Interviewer: A phenylalanine on one helix stands out in this largely charged and polar site. The target is the CATRA-associated small protein domain-containing protein from Cryptosporangium: MPGSESVSTLPAHLVDEFRHVLADLSGRWLLPSADWEAVESWVGRGEDALRTGDRDEFTQVVRELAFYGSGRAVDASRGSREGPPPRLRERTRRIIHTLRPPAHDEPR

The starting nanobody, numbered sequentially along its chain, is: EVQLLESGGGLVQPGGSLRLSCAASGRTSDIYLMAWFRQAPGKERELVSEILKYGSAFYADSVKGRFTISRDNSKNTLYLQMNSLKPEDTAVYYCNAKRRVGGGTADYWGQGTLVTVSS

Here is the predicted structure of the unmutated complex.
């Protein structure tokens, strides 16, 4: 089946916020495994909302990811903190690539 | 903890402008959301605007196009530029910050700054 091209209907500032969050997630976040499970779920919902153009859902996703990105307190009792699982790292890389403007001639 | 201190309120004529500031101090690195709320006499406190870490902003319908929220992360300061002010904007304006603490959220509130729009 042909894919949807609805991503352009979402506000550009929200798409940009999502892209920045995913880049930061891949390079800087250290979270317990349970938190990564939640983050992966939210990233998946964000990807679905991009595909369908669901503004309310995408807004919720961006807000929820902001919560996880703020938790850098040192607390060893919560278990070990780790970078993103490899599968999530690869998923975020693909999403970020998809969100880049299409390659095209800009003034040279 | 987080302490929030608002400033910039005052008396202004309709159509005028004000810029509110909210200085955050303390454990500010874990703040994931900052916002302005307002409360007019006899009314419930309402959300005016909020802003995410990378600058994405949301506004109540009543202020869209007139108010602009911004934050300066290097100064831990939240701003609200209020243009084209109307009498119904008269309220005490409160700064709010949400900080992640463990697995939950802590809310912090400033003391408020009064904005009066009157001729």
């Amino acid at each position: 089946m042909p894919g949807s091209e609805s991503v352009s209907t979402l506000p550009a500032h929200l798409v940009d916020e999502f892209r920045h969050v995913l880049a930061d997630l891949s390079g800087r976040w250290l979270l317990p495994s349970a938190d990564w499970e939640a983050v992966e779920s939210w990233v998946g919902r964000g990807e679905d909302a991009l595909r369908t153009g669901d503004r309310d859902e995408f807004t919720q996703v961006v807000r929820e990811l902001a919560f996880y990105g703020s938790g850098r307190a040192v607390d060893a009792s919560r278990g070990s903190r780790e970078g993103p699982p490899p599968r999530l790292r690869e998923r975020t890389r693909r999403i970020i690539h998809t969100l880049r403007p299409p390659a095209h001639d800009e003034p040279r | 903890e987080v302490q929030l201190l608002e400033s910039g309120g005052g008396l202004v004529q309709p159509g005028g402008s004000l810029r509110l500031s909210c200085a955050a101090s303390g454990r500010t690195s874990d703040i994931y959301l900052m916002a302005w709320f307002r409360q007019a006499p006899g009314k419930e406190r309402e959300l005016v605007s909020e802003i995410l870490k990378y600058g994405s902003a949301f506004y109540a319908d009543s202020v869209k196009g007139r108010f602009t929220i911004s934050r300066d992360n290097s100064k831990n300061t939240l701003y609200l530029q209020m243009n084209s002010l109307k009498p119904e904007d008269t309220a005490v304006y409160y700064c709010n910050a949400k900080r992640r603490v463990g697995g939950g959220t802590a809310d912090y509130w400033g003391q408020g700054t009064l904005v009066t729009v009157s001729s």

How should we read its variants?

Designer: As predictions, since every structure and binding effect comes from calculation rather than experiment. Each variant is compared with the running best, initially this nanobody.

Interviewer: What happens with p.Asp30Leu and p.Tyr32Asp, in CDR1?

Designer: Predicted affinity falls. Asp30 only grazes the target, but Tyr32 rests on target Ala66, Phe67 and Ser70. A charge may suit that mostly nonpolar patch poorly, though the variant has no reliable pose to confirm it.

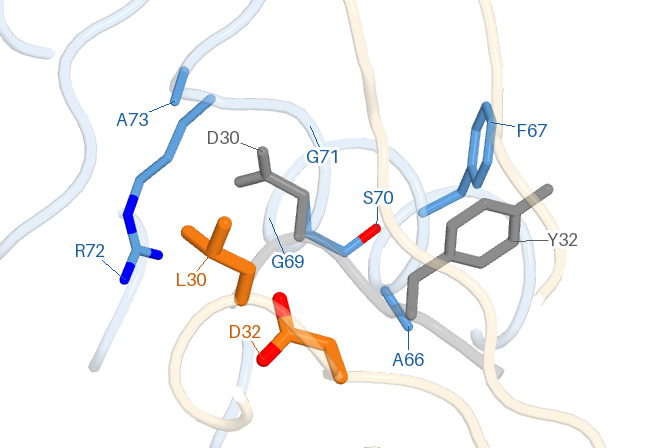
Mutations p.Asp30Leu and p.Tyr32Asp near target Ala66, Phe67 and Ser70, with old side chains gray, new ones orange and target residues blue. Each close-up shows one of several predicted models, with close polar atoms joined by dashes; a bond that most other predictions lack is treated as absent in the text.

Interviewer: And p.Lys53Asn with p.Tyr54Asn, in CDR2?

Designer: Computed binding goes down sharply, and the placement becomes uncertain. Lys53 forms a salt bridge with target Asp24, while Tyr54 hydrogen-bonds to Asp24 and lies against Glu17, His20 and Val21. Asparagines supply neither the charge nor the broad ring.

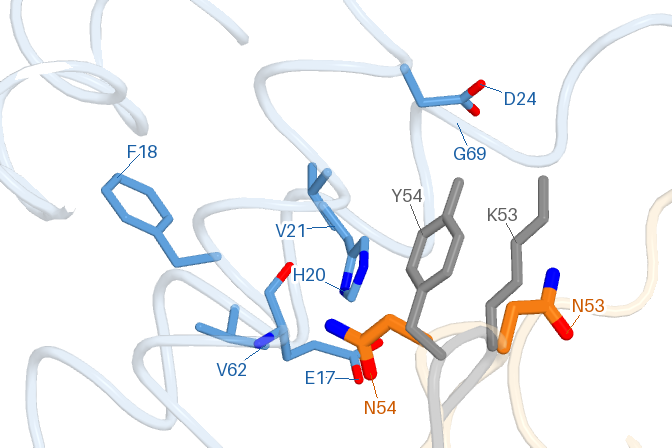
Mutations p.Lys53Asn and p.Tyr54Asn, overlaid on the earlier pose near target Glu17, His20 and Asp24.

Interviewer: What about p.Tyr54Phe with p.Ser56Leu?

Designer: That scores below the running best, with no dependable pose. Both hydroxyls go: Tyr54's, which bonds to target Asp24, and Ser56's, which bonds to target His13. Either loss could matter.

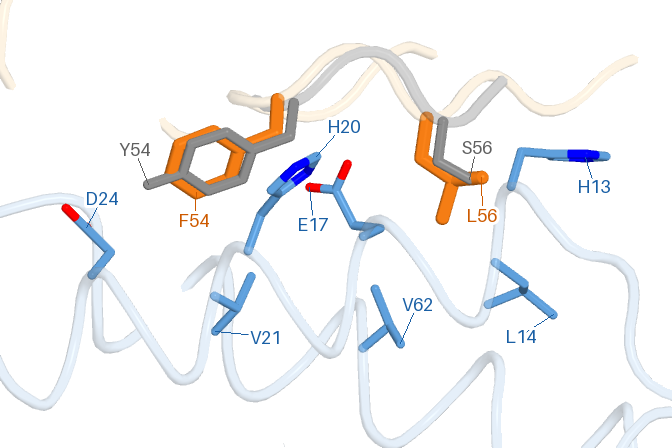
Mutations p.Tyr54Phe and p.Ser56Leu near target His13, Glu17 and Asp24.

Interviewer: Suppose p.Tyr54Ile comes with p.Gly103Ser, in CDR3?

Designer: The calculation strongly disfavors it and cannot settle its position. Gly103 only brushes target Phe67 and Arg78, so I suspect branched isoleucine, which is unlikely to cover target His20 and Val21 as a flat ring does.

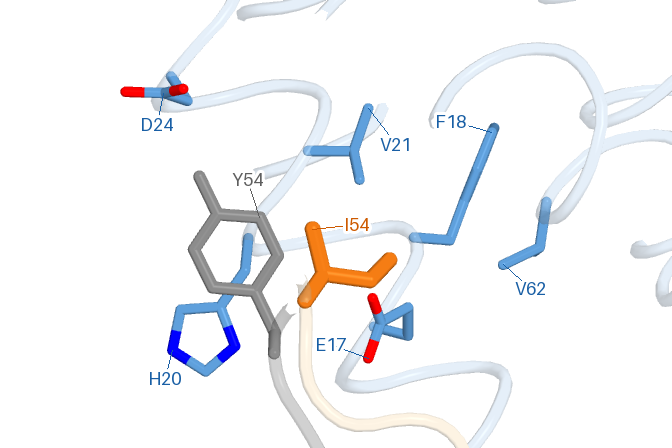
Mutation p.Tyr54Ile, overlaid on the earlier pose near target His20 and Val21.

Interviewer: How do p.Tyr32Glu and p.Tyr54Arg fare?

Designer: Predicted affinity falls steeply, and no trustworthy pose emerges. Arginine might seem suited to target Glu17 and Asp24, but both mutations trade a well-packed ring for a flexible, charged chain.

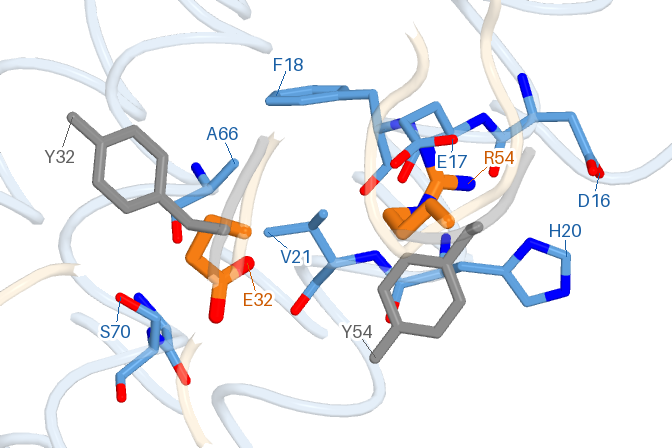
Mutations p.Tyr32Glu and p.Tyr54Arg, overlaid on the earlier pose near target Glu17, Val21 and Ala66.

Interviewer: And p.Tyr32His with p.Gly103His?

Designer: Computed binding goes down. Histidine offers target Phe67 a more polar ring, and replacing Gly103 adds bulk and limits flexibility. With the pose uncertain, neither explanation is established.

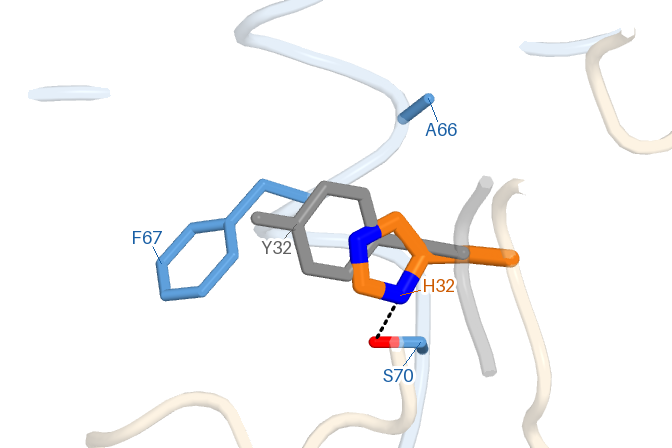
Mutation p.Tyr32His near target Ala66, Phe67 and Ser70.

Interviewer: What comes of p.Asp30Asn with p.Tyr32Ala?

Designer: It scores about level, so the starting design stays. Ala32 retains only target Ala66, while Asn30 settles against target Ser70 and nanobody Lys98 reaches target Phe67. Nanobody Arg100 loses its hydrogen bond to target Tyr68's backbone. Apparently the ring at 32 is dispensable.

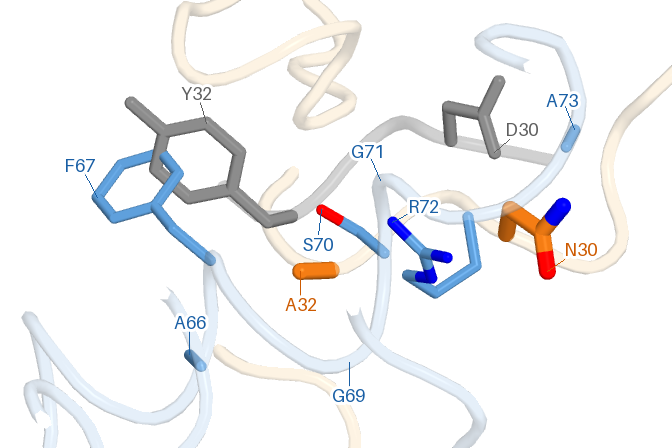
Mutations p.Asp30Asn and p.Tyr32Ala near target Ala66, Phe67 and Ser70.

Interviewer: How about p.Leu33Tyr and p.Arg100Val?

Designer: The pair is disfavored by the calculation and lacks a clear pose. Leu33 hardly meets target Arg63, but Arg100 forms a salt bridge with target Asp35 and lies along Phe67 and Tyr68. Valine has neither that reach nor that charge, although the bulkier Tyr33 could also contribute.

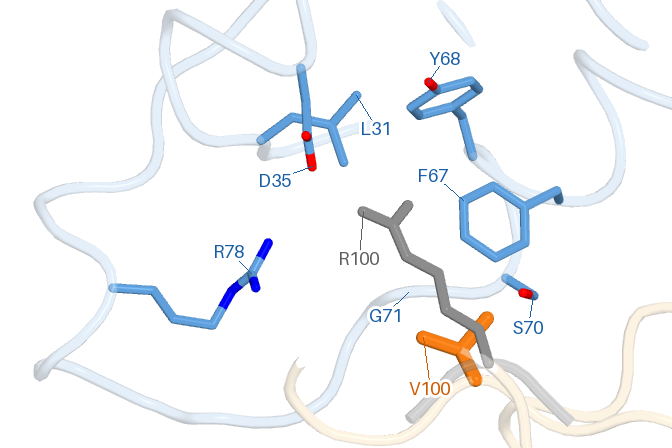
Mutation p.Arg100Val, overlaid on the earlier pose near target Asp35, Phe67 and Tyr68.

Interviewer: What of p.Tyr32Phe with p.Tyr54His?

Designer: It scores far below the running best, its placement unresolved. Position 32 loses only a hydroxyl, so I suspect histidine, whose smaller, more polar ring may cover target His20 and Val21 poorly.

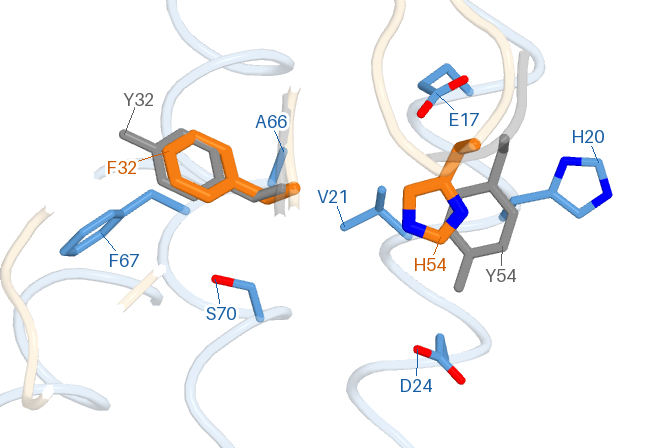
Mutations p.Tyr32Phe and p.Tyr54His, overlaid on the earlier pose near target His20, Val21 and Phe67.

Interviewer: And p.Leu33Pro with p.Tyr54Glu?

Designer: Predicted affinity drops heavily, with no convincing pose. Glutamate would put negative charge between target Glu17 and Asp24, and proline may distort the end of CDR1.

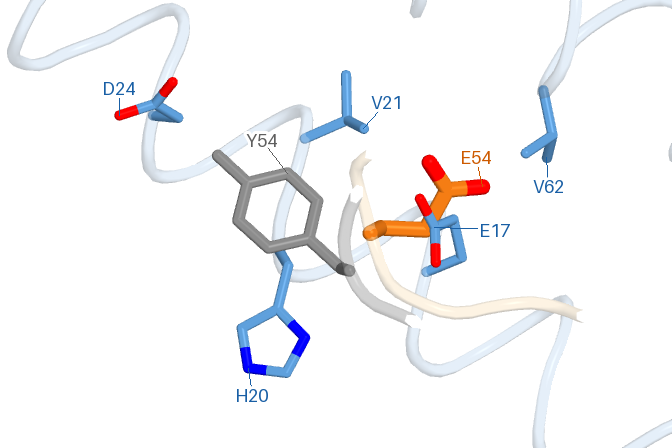
Mutation p.Tyr54Glu, overlaid on the earlier pose near target Glu17 and Asp24.

Interviewer: What do p.Tyr32Pro and p.Ala106Val do?

Designer: Computed binding goes up greatly, making this the running best. Pro32 keeps tyrosine's contacts with target Ala66, Phe67 and Ser70, and nanobody Leu33 and Lys98 now meet Phe67. Nanobody Leu52 shifts from target Val62 to Arg63, Phe58 leaves target Leu14, and Arg100 loses its bond to target Tyr68. Compact, rigid proline may let its neighbors approach. Position 106 has no lasting target contact either way, but valine could help indirectly.

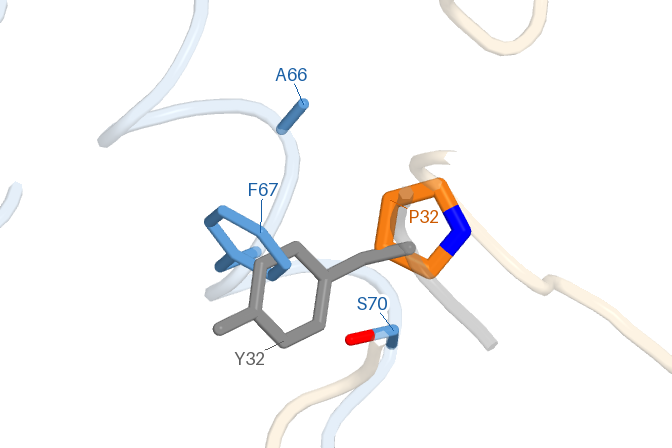
Mutation p.Tyr32Pro near target Ala66, Phe67 and Ser70.

Interviewer: On that background, what about p.Lys53Gln and p.Tyr54Val?

Designer: The variant is strongly disfavored by the calculation, and its pose is unreliable. Glutamine cannot keep the salt bridge to target Asp24, and valine offers target Glu17 and His20 much less surface.

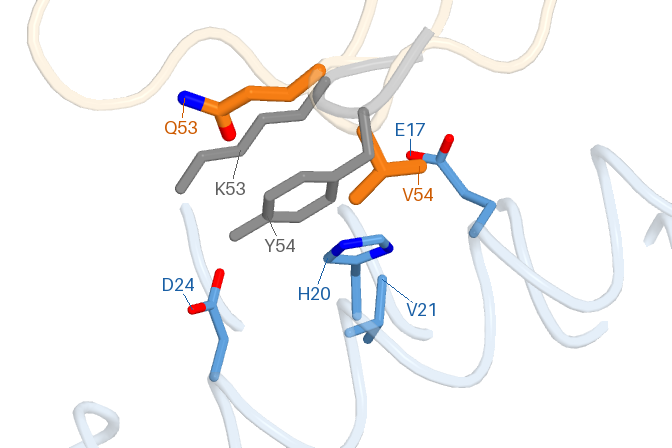
Mutations p.Lys53Gln and p.Tyr54Val, overlaid on the earlier pose near target Glu17, His20 and Asp24.

Interviewer: And p.Tyr54Phe with p.Thr105Val?

Designer: Predicted affinity rises, and both carry forward. Phe54 gives up the hydrogen bond to target Asp24 but keeps the packing and backbone bond to Glu17, and regains Val21. Val105 meets target Phe67, where threonine had no stable contact. Nanobody Asp30 gains a salt bridge with target Arg28, while Leu52 leaves target Arg63. The ring at 54 seems to matter more than its hydroxyl, which hints that p.Ser56Leu was the earlier problem.

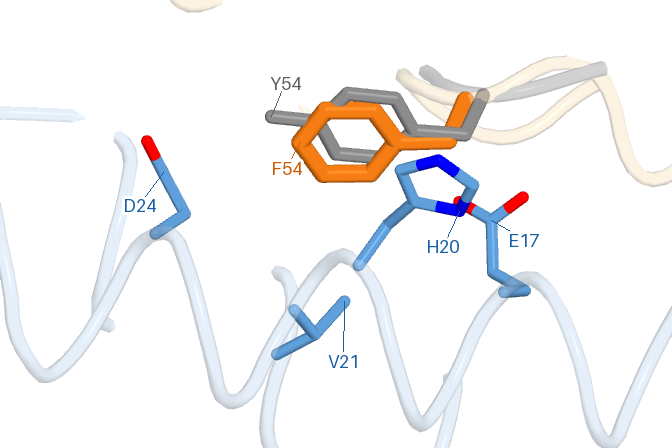
Mutation p.Tyr54Phe near target Glu17, His20, Val21 and Asp24.

Interviewer: How does p.Gly55Tyr with p.Gly104Ser compare?

Designer: It scores above the running best and replaces it. Tyr55 keeps glycine's backbone hydrogen bond to target Glu17, and position 104 stays without a persistent target contact. The contacts do not explain the gain.

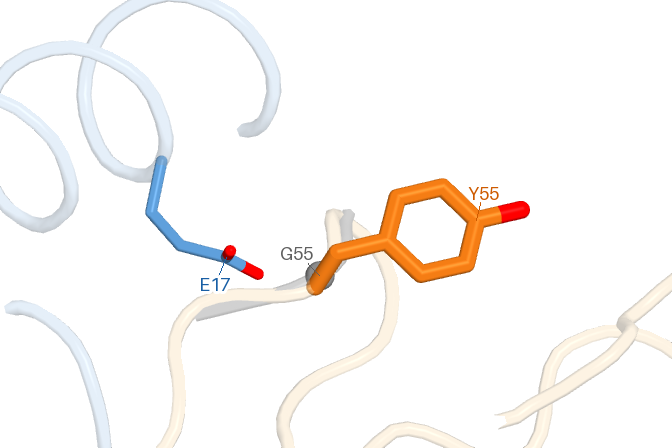
Mutation p.Gly55Tyr near target Glu17.

Interviewer: What about p.Lys53Arg and p.Phe58Leu?

Designer: Computed binding is essentially unchanged, so neither is kept. Arg53 preserves the salt bridge to target Asp24 and adds a backbone bond to Glu17, but remains near positive Arg28. Leu58 only skims target Thr59, whereas phenylalanine rests on both Thr59 and Leu14. The effects may offset each other.

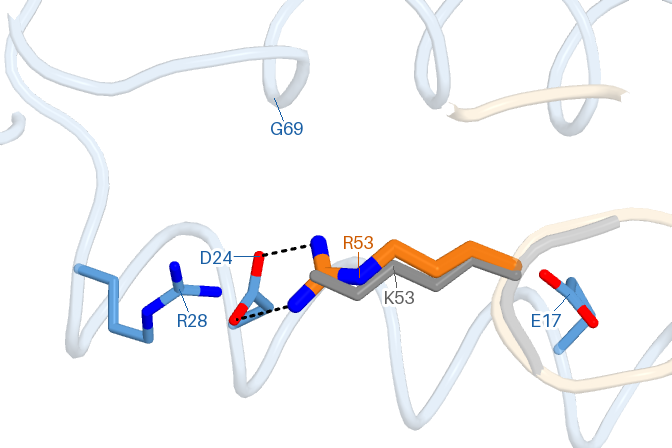
Mutation p.Lys53Arg near target Glu17, Asp24 and Arg28.

Interviewer: And p.Ser29Tyr with p.Arg99Leu?

Designer: Predicted affinity holds about steady, and the running best stays. Tyr29 lies against target Arg72, where serine only grazed Ser70. Leu99 loses arginine's packing and hydrogen bond to target Ser70, so one contact may compensate for another.

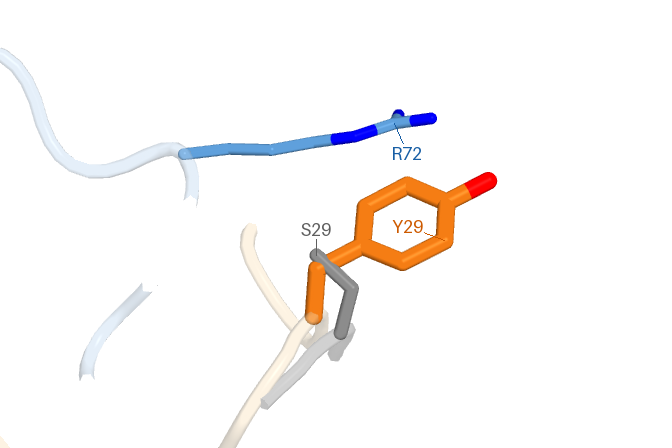
Mutation p.Ser29Tyr near target Arg72.

Interviewer: Which design is best overall?

Designer: The one carrying p.Tyr32Pro, p.Tyr54Phe, p.Gly55Tyr, p.Gly104Ser, p.Thr105Val and p.Ala106Val. It scores far above the start, with a confidently predicted interface: EVQLLESGGGLVQPGGSLRLSCAASGRTSDIPLMAWFRQAPGKERELVSEILKFYSAFYADSVKGRFTISRDNSKNTLYLQMNSLKPEDTAVYYCNAKRRVGGSVVDYWGQGTLVTVSS

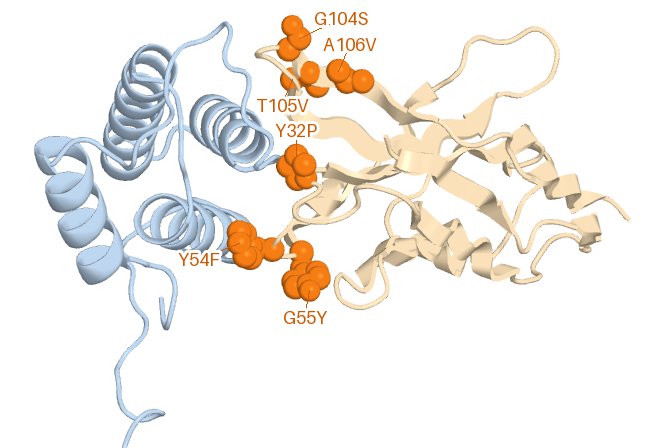
The final complex, with the target pale blue, the nanobody pale orange and changed side chains as orange spheres.

Interviewer: What does this target want from a binder?

Designer: Mutations come in pairs here, so individual roles are inferences. The predictions favor nonpolar contact around target Phe67, supplied by nanobody Pro32, Leu33, Val105 and the aliphatic stretches of Lys98 and Arg100. They also favor a six-membered aromatic ring at nanobody position 54, against target His20 and Val21, with the backbone of 54 to 56 bonding to target Glu17 and Ser56 to His13.

Charges are best kept complementary: lysine or arginine at nanobody position 53 for target Asp24, Arg100 for target Asp35, Glu50 for target Arg63 and Asp30 for target Arg28. The calculations argue against acidic residues at nanobody position 32 and, most consistently, against smaller or charged replacements for the ring at 54.